A helical surface that mixes charged and polar side chains with small nonpolar ones poses a chemical problem: a binder has to cover the nonpolar parts while supplying partners for the polar groups it shields from water. The site studied here, on the phosphonate C-P lyase system protein PhnG from Chloroflexales, is such a surface, and the binder is a nanobody (VHH). All structures and binding outcomes described here are computed predictions, not measurements.

Target sequence: MLTLSHILSCSPPHLVCELADQVLACYDQHAIRFISGPRYVLVQLRMRDGVAETLFNAGEILVTETRLELNGQFGFGMVIGRDPDHATALAILDAALRMPGDPHADLRPKIAALGHQLGTAYERRFAAAAATRVDFETF

Starting nanobody: QLQLVESGGGLVQAGGSMRLSCAASGFINNLSVGWHRQAPGKQRELVAKIGYMTTSYDDSVKGRFTISRDNTKNTVYLQMNSLKVEDTAVYYCAANYNVDGGPIYYWGQGTQVTVSS

Backbone model:
């Protein structure tokens, strides 16, 4: 089962930002306090050697990360690549979903719907690739 | 209560420009604020929206209209360029402010925009 954080990080950034805007409409101008970021960070990619079954450094991945508080609640967002708004929207939504009493519980079905759309799109791409030869350049 | 007052409407010739203002009685910079329009005999439609993180436009106005905000003045603007006769409508400013019990949606009284050929 995909986590909410995984669904949001793989979803189109503009949809995630729209959800974050819906959350922010509940709070006043002082609700967001940035702790760090948005900033670009290199994170270590570790992989398992198939022969020795040991972890080794296979390289680094560029990510964008944001740490903030929303109305005193800590939130963290991280996405692959350079996308400050996506990472910040993730941090806002992470904070909202961590709040005591779950005041933003309506987000959960909205995020699950994104995950369903993501899974359906993924299945269509694999079906098309299986039917034809496809060059997997980038996405 | 939050109050919204539109201004800047009037008569303009096709191809001309006009800027609408939506002045709020209170803080709005973290809210989603939209411009809507209603032409005679038609349904009210969202034209442009500005949130904390996003902006969006109806396809019929993309490239011609620009929404912006000045948070020091609690004001949202709609810059309308290359105006067409079909842009003739009453333009309404609307804001969504969430409180306990759910969202509250505030509307202005509207400002008439008339585009003559």
């Amino acid at each position: 089962m995909l986590t909410l954080s995984h669904i949001l990080s793989c979803s189109p950034p503009h949809l995630v930002c729209e959800l974050a805007d819906q959350v922010l409409a509940c709070y006043d101008q002082h609700a967001i306090r940035f702790i760090s970021g948005p900033r670009y960070v290199l994170v270590q990619l570790r992989m398992r050697d198939g022969v020795a079954e040991t972890l080794f450094n296979a390289g680094e991945i560029l990510v964008t990360e944001t740490r903030l508080e929303l109305n005193g609640q800590f939130g963290f967002g991280m996405v692959i690549g350079r996308d400050p708004d996506h990472a910040t929207a993730l941090a806002i939504l992470d904070a909202a979903l961590r709040m005591p009493g779950d005041p933003h519980a309506d987000l959960r079905p909205k995020i699950a719907a994104l995950g369903h759309q993501l899974g359906t799109a993924y299945e269509r791409r694999f079906a098309a690739a299986a039917a034809t030869r496809v060059d997997f350049e980038t996405f | 209560q939050l109050q919204l007052v539109e201004s800047g409407g009037g008569l303009v010739q096709a191809g001309g420009s006009m800027r609408l203002s939506c002045a709020a009685s209170g803080f709005i910079n973290n809210l989603s604020v939209g411009w809507h329009r209603q032409a005679p005999g038609k349904q009210r439609e969202l034209v442009a929206k500005i949130g904390y993180m996003t902006t969006s436009y109806d396809d019929s106005v993309k490239g011609r209209f620009t929404i912006s905000r000045d948070n020091t003045k609690n004001t949202v603007y709609l810059q309308m360029n290359s105006l067409k006769v079909e842009d003739t409508a009453v333009y309404y400013c609307a804001a969504n402010y969430n409180v306990d019990g759910g969202p509250i949606y505030y509307w202005g009284q509207g400002t008439q925009v008339t585009v003559s050929s």

Numbering is sequential along each chain and follows no antibody scheme. In the starting model, the binder's CDR2 (Tyr52, Met53, Thr54) gathers around target Asp21. CDR1 (Phe27, Asn30, Leu31) lies along the target from Leu24 to Gln29, and CDR3 reaches target Ala25 through Asn98. Each mutant is made from, and compared with, the best design so far.

## Positions 29 and 98

The first mutant combines p.Asn29Tyr in CDR1 with p.Asn98Leu in CDR3 and is predicted to bind worse. Binder Asn29 has no stable contact, whereas Asn98 rests against target Ala25 and shares a backbone hydrogen bond with it. The mutant cannot be placed reliably on the target, so its contacts are unknown and neither change can be singled out. The starting design is retained.

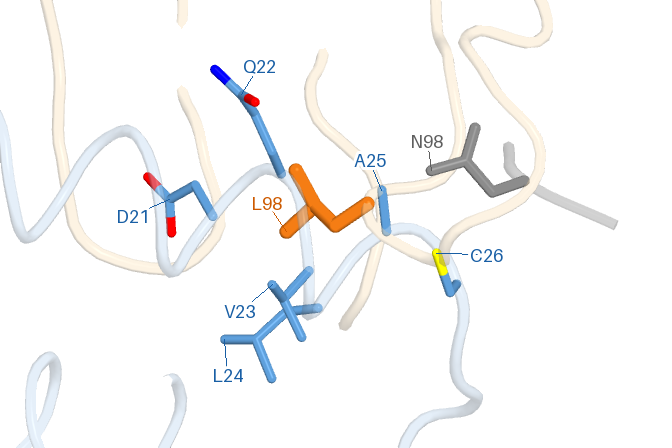
The p.Asn98Leu change, overlaid on the earlier design's pose, with the old side chain in gray, the new one in orange and target Asp21 to Cys26 in blue. Each close-up shows one of several predicted models, with close polar atoms joined by dashes; the discussion ignores those that don't recur across predictions.

## Positions 53 and 54

With p.Met53Val and p.Thr54Trp, both in CDR2, predicted binding is reduced. Binder Met53 spans target Cys17, Asp21, Asp85, Thr88 and Ala89, while Thr54 hydrogen-bonds to target Asp21. No trustworthy pose emerges for the mutant. Valine may be too short and tryptophan too bulky, but their effects cannot be separated, and both are dropped.

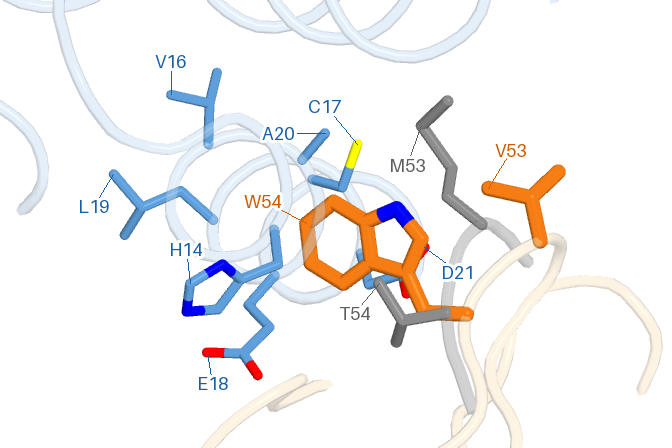
The p.Met53Val and p.Thr54Trp changes, overlaid on the earlier pose, near target Cys17, Glu18 and Asp21.

## Leucine at 53

The CDR2 change p.Met53Leu improves predicted binding. Leucine keeps the backbone hydrogen bond to target Asp21 and sits against target Cys17, Asp85 and Ala89, although this model lacks methionine's packing with Asp21 and Thr88. The contacts alone do not explain the gain; possibly the less flexible leucine gives up less freedom on settling between the helices. Leu53 is carried forward.

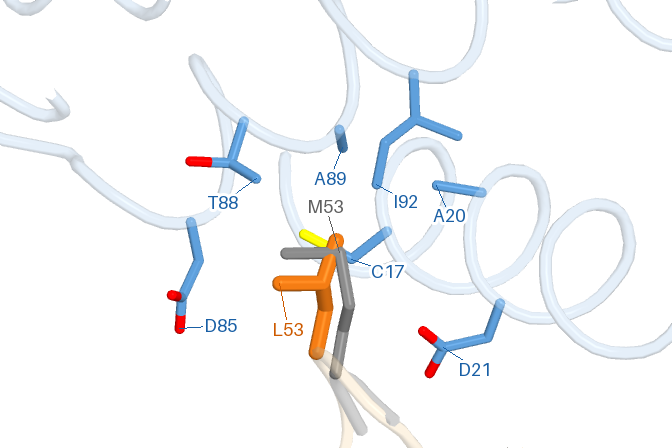
The p.Met53Leu change among target Cys17, Asp21, Asp85, Thr88 and Ala89.

## Phenylalanine at 30

After p.Asn30Phe in CDR1, predicted binding is essentially unchanged. Asparagine hydrogen-bonds to the backbone of target Leu24 and Tyr27. The phenyl ring instead lies against target Leu24, Asp28, Gln29 and Ile32, and binder Leu31 loses its packing with target Ala25. New nonpolar contact seems roughly to offset what is lost, and Asn30 stays.

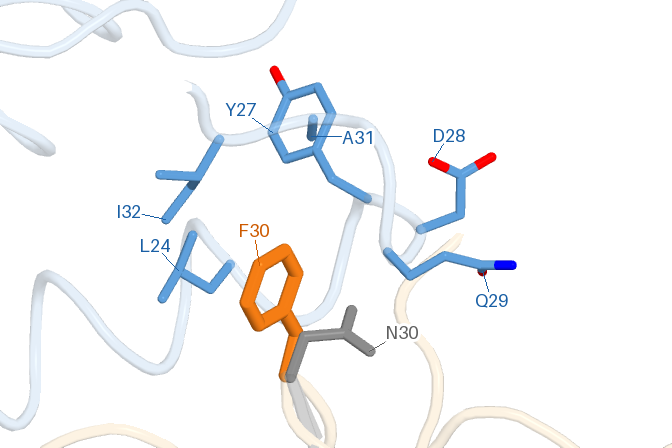
The p.Asn30Phe change beside target Leu24, Asp28, Gln29 and Ile32.

## Arginine at 97

A mutant carrying p.Tyr97Arg in CDR3 is predicted to bind better. Tyrosine only grazes target Ala25, and arginine is similarly peripheral to target Ala25 and Tyr27. Binder Asn98 gains contact with target Cys26, while binder Leu31 eases away from Ala25. These shifts offer no clear explanation, though a positive charge may suit this acidic region. Arg97 joins the best design so far.

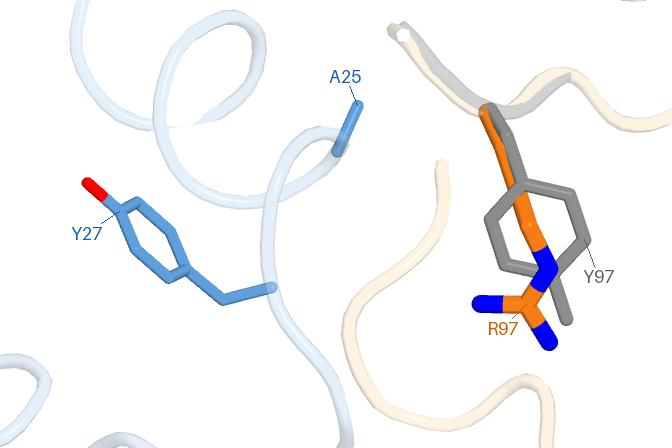
The p.Tyr97Arg change with target Ala25 and Tyr27.

## Methionine at 54

Introducing p.Thr54Met in CDR2 reduces predicted binding. Methionine retains the packing against target Cys17 and Glu18, extends it to His14 and keeps the backbone hydrogen bond to Asp21. It has no hydroxyl, however, so threonine's side-chain bond to Asp21 disappears. That bond appears to be worth more than the extra surface, and Thr54 is kept.

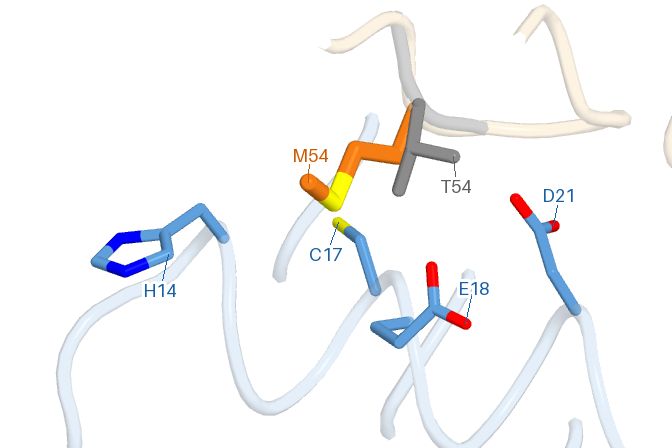
The p.Thr54Met change with target His14, Cys17, Glu18 and Asp21.

## Positions 49 and 54

Together, the CDR2 changes p.Lys49Asn and p.Thr54Val greatly reduce predicted binding. In the best design so far, binder Lys49 forms a salt bridge with target Glu18, which the short, neutral asparagine does not replace. Valine mimics threonine's shape and packing but presents a methyl in place of the hydroxyl that bonds to target Asp21. Either polar loss could contribute, and neither change is kept.

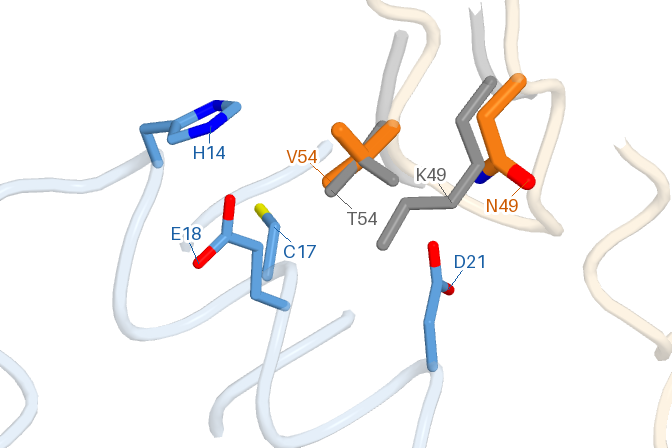
The p.Lys49Asn and p.Thr54Val changes near target Cys17, Glu18 and Asp21.

## Proline at 54

With p.Thr54Pro, the nanobody is predicted to bind far worse. Binder Thr54 engages target Asp21 through both backbone and side chain. Proline has neither an amide hydrogen nor a hydroxyl to donate, and it also constrains the loop. This is a plausible cause, although the mutant yields no dependable pose in which to check it. Threonine remains.

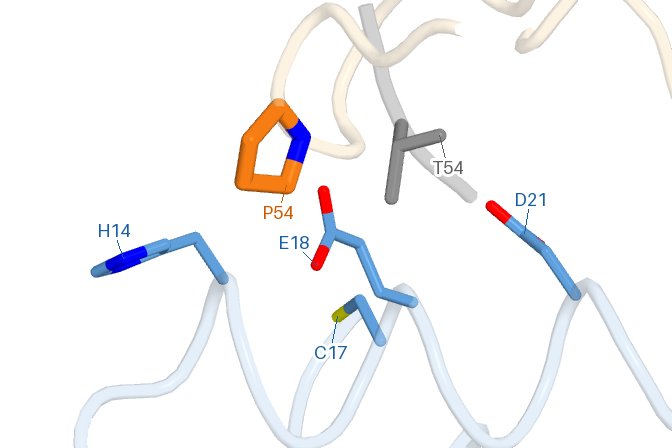
The p.Thr54Pro change near target His14, Cys17, Glu18 and Asp21.

## Positions 31 and 54

Pairing p.Leu31Asn in CDR1 with p.Thr54Asn in CDR2 sharply reduces predicted binding. Binder position 31 merely brushes target Ala25 with either residue. Asn54 hydrogen-bonds to the backbone of target His14 but gives up the side-chain bond to Asp21 and the packing with Glu18. Binder Asn30 also trades its hydrogen bond to target Leu24 for packing. The new contacts seem a poor exchange, and the pair is discarded.

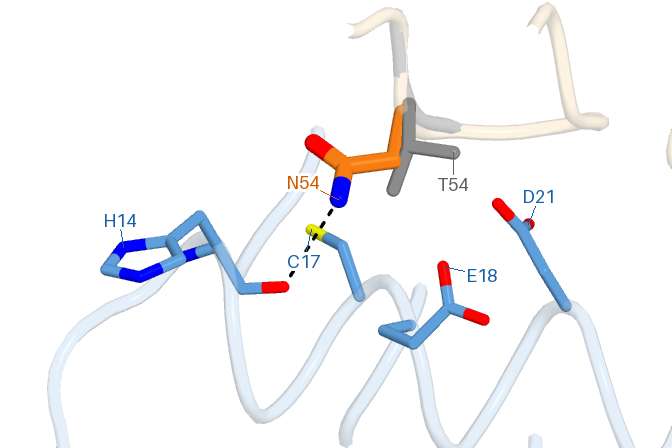
The p.Thr54Asn change beside target His14, Cys17, Glu18 and Asp21.

## Positions 32 and 96

Combining p.Ser32Ile in CDR1 with p.Asn96Gln in CDR3 greatly improves predicted binding. Both original residues scarcely reach the target. Binder Ile32 now covers target Asp21, Gln22 and Ala25, and Gln96, a methylene longer than asparagine, hydrogen-bonds to target Gln22.

Binder Asn98 also gains a hydrogen bond to Gln22, and binder Asn30 a backbone bond to Ala25, although the salt bridge from binder Lys49 to target Glu18 is lost. Nonpolar packing and an amide network probably reinforce each other here, but this mutant cannot apportion the credit. Both changes are carried forward.

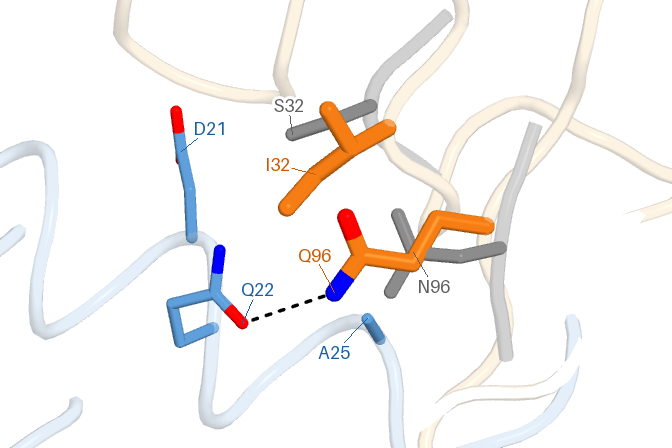
The p.Ser32Ile and p.Asn96Gln changes with target Asp21, Gln22 and Ala25.

## Threonine at 98

The p.Asn98Thr mutant in CDR3 is predicted to bind worse. Binder Asn98 hydrogen-bonds to both the backbone and the side chain of target Gln22. Threonine preserves the contacts with target Ala25 and Cys26 but makes neither bond. Binder Gln96 also lets go of Gln22, and binder Ile32 of target Asp21, suggesting that these contacts depend on one another. Asn98 stays.

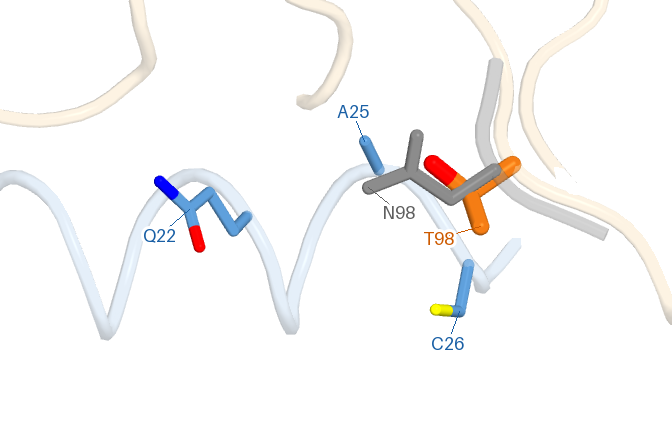
The p.Asn98Thr change with target Gln22, Ala25 and Cys26.

## Serine at 98

With p.Asn98Ser, predicted binding is reduced. Serine keeps the hydrogen bond to the backbone of target Gln22, along with the Ala25 and Cys26 contacts. The Gln22 side chain nevertheless loses its bonds to binder positions 98 and 96. A small hydroxyl apparently cannot stand in for the longer reach of an amide, so the change is dropped.

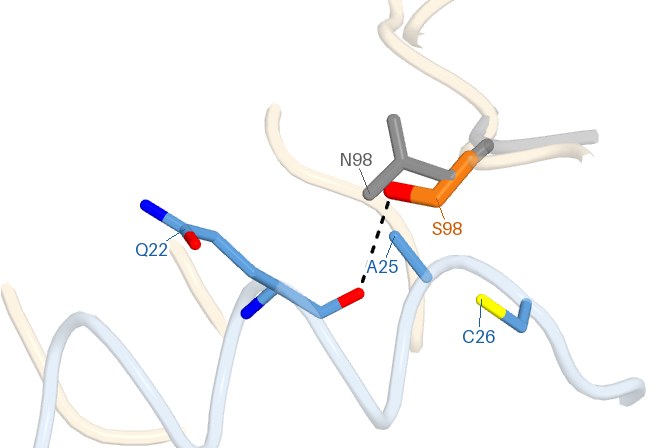
The p.Asn98Ser change beside target Gln22, Ala25 and Cys26.

## Tyrosine at 53, valine at 98

A mutant with p.Leu53Tyr in CDR2 and p.Asn98Val in CDR3 is predicted to bind much worse. Tyrosine picks up target Ala20 and Asp21 but leaves Thr88 and Ala89, both of which leucine contacts in the best design so far. The valine side chain cannot hydrogen-bond to target Gln22, and binder Gln96 loses that bond too. Binder Tyr52 and Asn30 lose contacts with target Ile32 and Asp28, respectively. Either change may drive this broad loosening, and neither is kept.

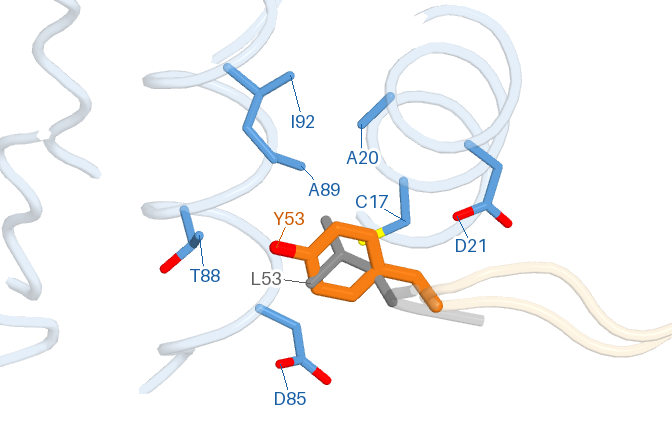
The p.Leu53Tyr change among target Cys17, Ala20, Asp21, Asp85, Thr88 and Ala89.

## Asparagine at 53, tryptophan at 98

When p.Leu53Asn accompanies p.Asn98Trp, predicted binding is greatly reduced. The mutant's placement is too uncertain for contacts to be read. On chemical grounds, asparagine would be a poor substitute for leucine against target Cys17 and Ala89, and tryptophan is unlikely to reproduce the amide's bonds to target Gln22. The binder keeps Leu53 and Asn98.

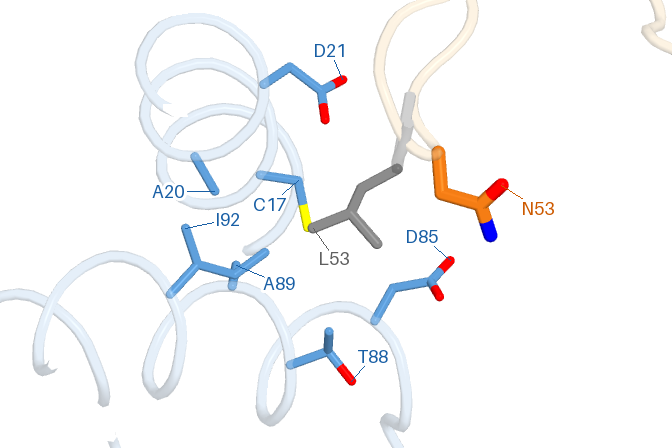
The p.Leu53Asn change, overlaid on the earlier pose, near target Cys17, Asp85, Thr88 and Ala89.

## Positions 51 and 54

The CDR2 pair p.Gly51Thr and p.Thr54Val strongly reduces predicted binding. Where glycine only skims target Asp21, Thr51 presses against it and adds a hydrogen bond, while Val54 loses the hydroxyl bond to the same residue. Farther away, binder Asn30, Ile32 and Gln96 lose contacts with target Ala25, Asp21 and Gln22, respectively. Relocating the hydroxyl does not appear to compensate, perhaps because bulk at 51 displaces the other loops. Both changes are set aside.

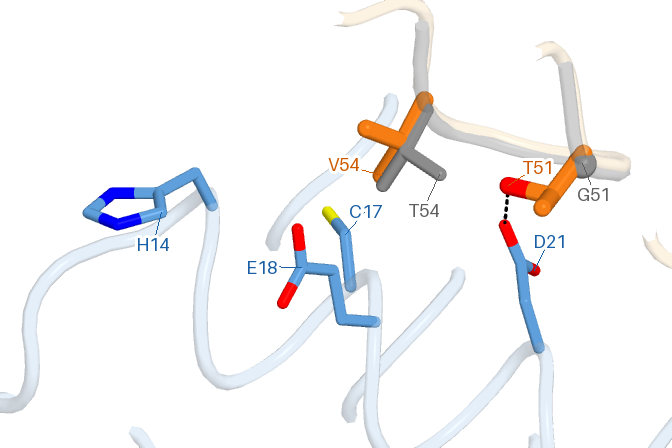
The p.Gly51Thr and p.Thr54Val changes near target Cys17, Glu18 and Asp21.

## Asparagine at 31

On its own, p.Leu31Asn in CDR1 leaves predicted binding about the same. Leucine's marginal contact with target Ala25 vanishes, and binder Asn30 gains packing against target Leu24. This tolerance suggests that p.Thr54Asn caused most of the loss in the earlier pairing, although the surrounding design has since changed. Leu31 is retained.

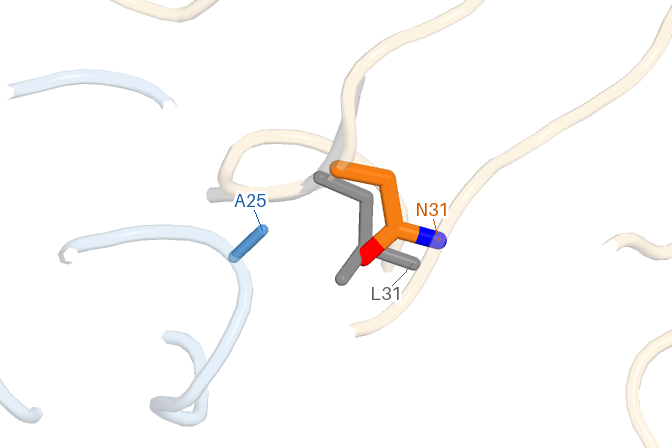
The p.Leu31Asn change with target Ala25.

## Threonine at 32

With p.Ile32Thr in CDR1, the nanobody is predicted to bind far worse. The smaller, more polar threonine hardly reaches target Asp21 and no longer covers Gln22 or Ala25. Binder Gln96 and Asn98 lose their bonds to the Gln22 side chain, and binder Asn30 its backbone bond to Ala25. This single change shows that binder Ile32 matters in its own right, probably by supporting the surrounding hydrogen bonds, and it stays.

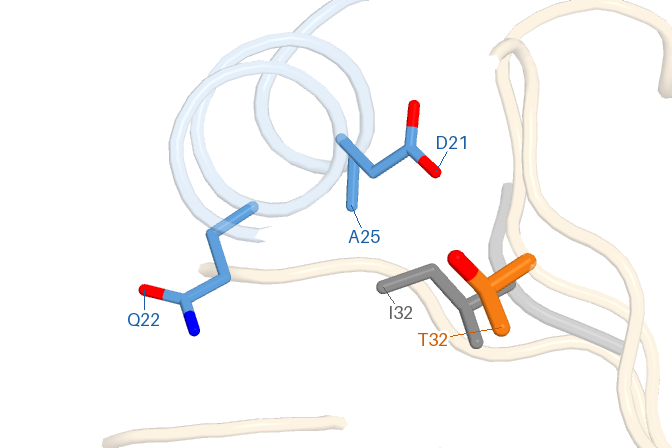
The p.Ile32Thr change with target Asp21, Gln22 and Ala25.

## Leucine at 51

The CDR2 change p.Gly51Leu greatly reduces predicted binding. Binder Gly51 lies just within reach of target Asp21, and the mutant has no reliable pose. As with threonine here, a side chain may crowd the helix or disfavor a loop shape that glycine allows. Gly51 is kept.

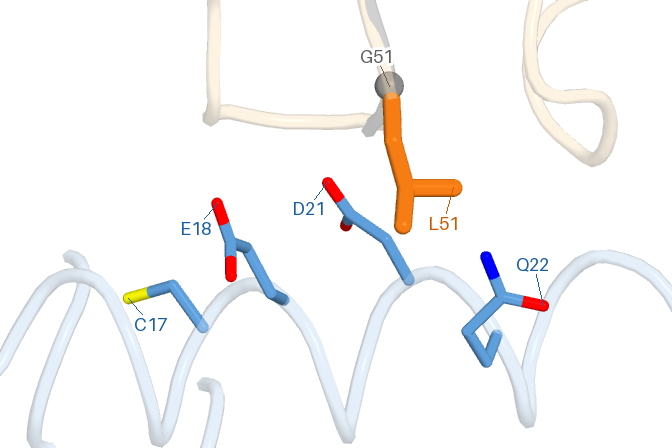
The p.Gly51Leu change, overlaid on the earlier pose, near target Cys17, Glu18, Asp21 and Gln22.

## The resulting design and the target's preferences

The best design overall carries p.Ser32Ile, p.Met53Leu, p.Asn96Gln and p.Tyr97Arg. It is predicted to bind far better than the starting nanobody, and its interface is modelled with confidence.

Final sequence: QLQLVESGGGLVQAGGSMRLSCAASGFINNLIVGWHRQAPGKQRELVAKIGYLTTSYDDSVKGRFTISRDNTKNTVYLQMNSLKVEDTAVYYCAAQRNVDGGPIYYWGQGTQVTVSS

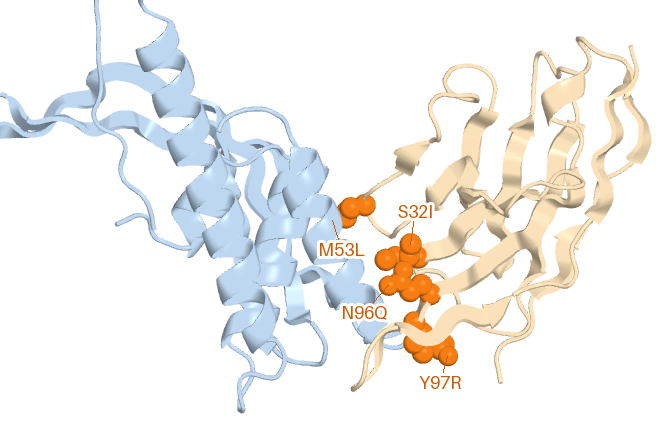
The whole final complex, with the target in pale blue, the binder in pale orange and the side chains that differ from the start as orange spheres.

The predictions favor a binder that satisfies target Asp21 and Gln22 with hydrogen bonds and places aliphatic side chains beside them. Asp21 is held by the backbone of binder residues 52 to 54 and the Thr54 hydroxyl, with glycine preferred at 51. Binder Leu53 bridges target Cys17 and the helix bearing Asp85, Thr88 and Ala89. Around target Gln22 and Ala25, the favored arrangement is binder Ile32 flanked by the amides of Gln96 and Asn98. Arginine is preferred to tyrosine at binder position 97 despite little direct contact, while positions 30 and 31 tolerate the single changes tried.

The same predictions argue against replacing binder Thr54, adding bulk at 51, putting a smaller polar residue at 32 or giving up the amide at 98. Valine, tyrosine and asparagine at 53 also appear in poorer mutants, though only alongside other changes. In these models, extra contact elsewhere does not make up for losing the hydrogen bonds to target Asp21 and Gln22.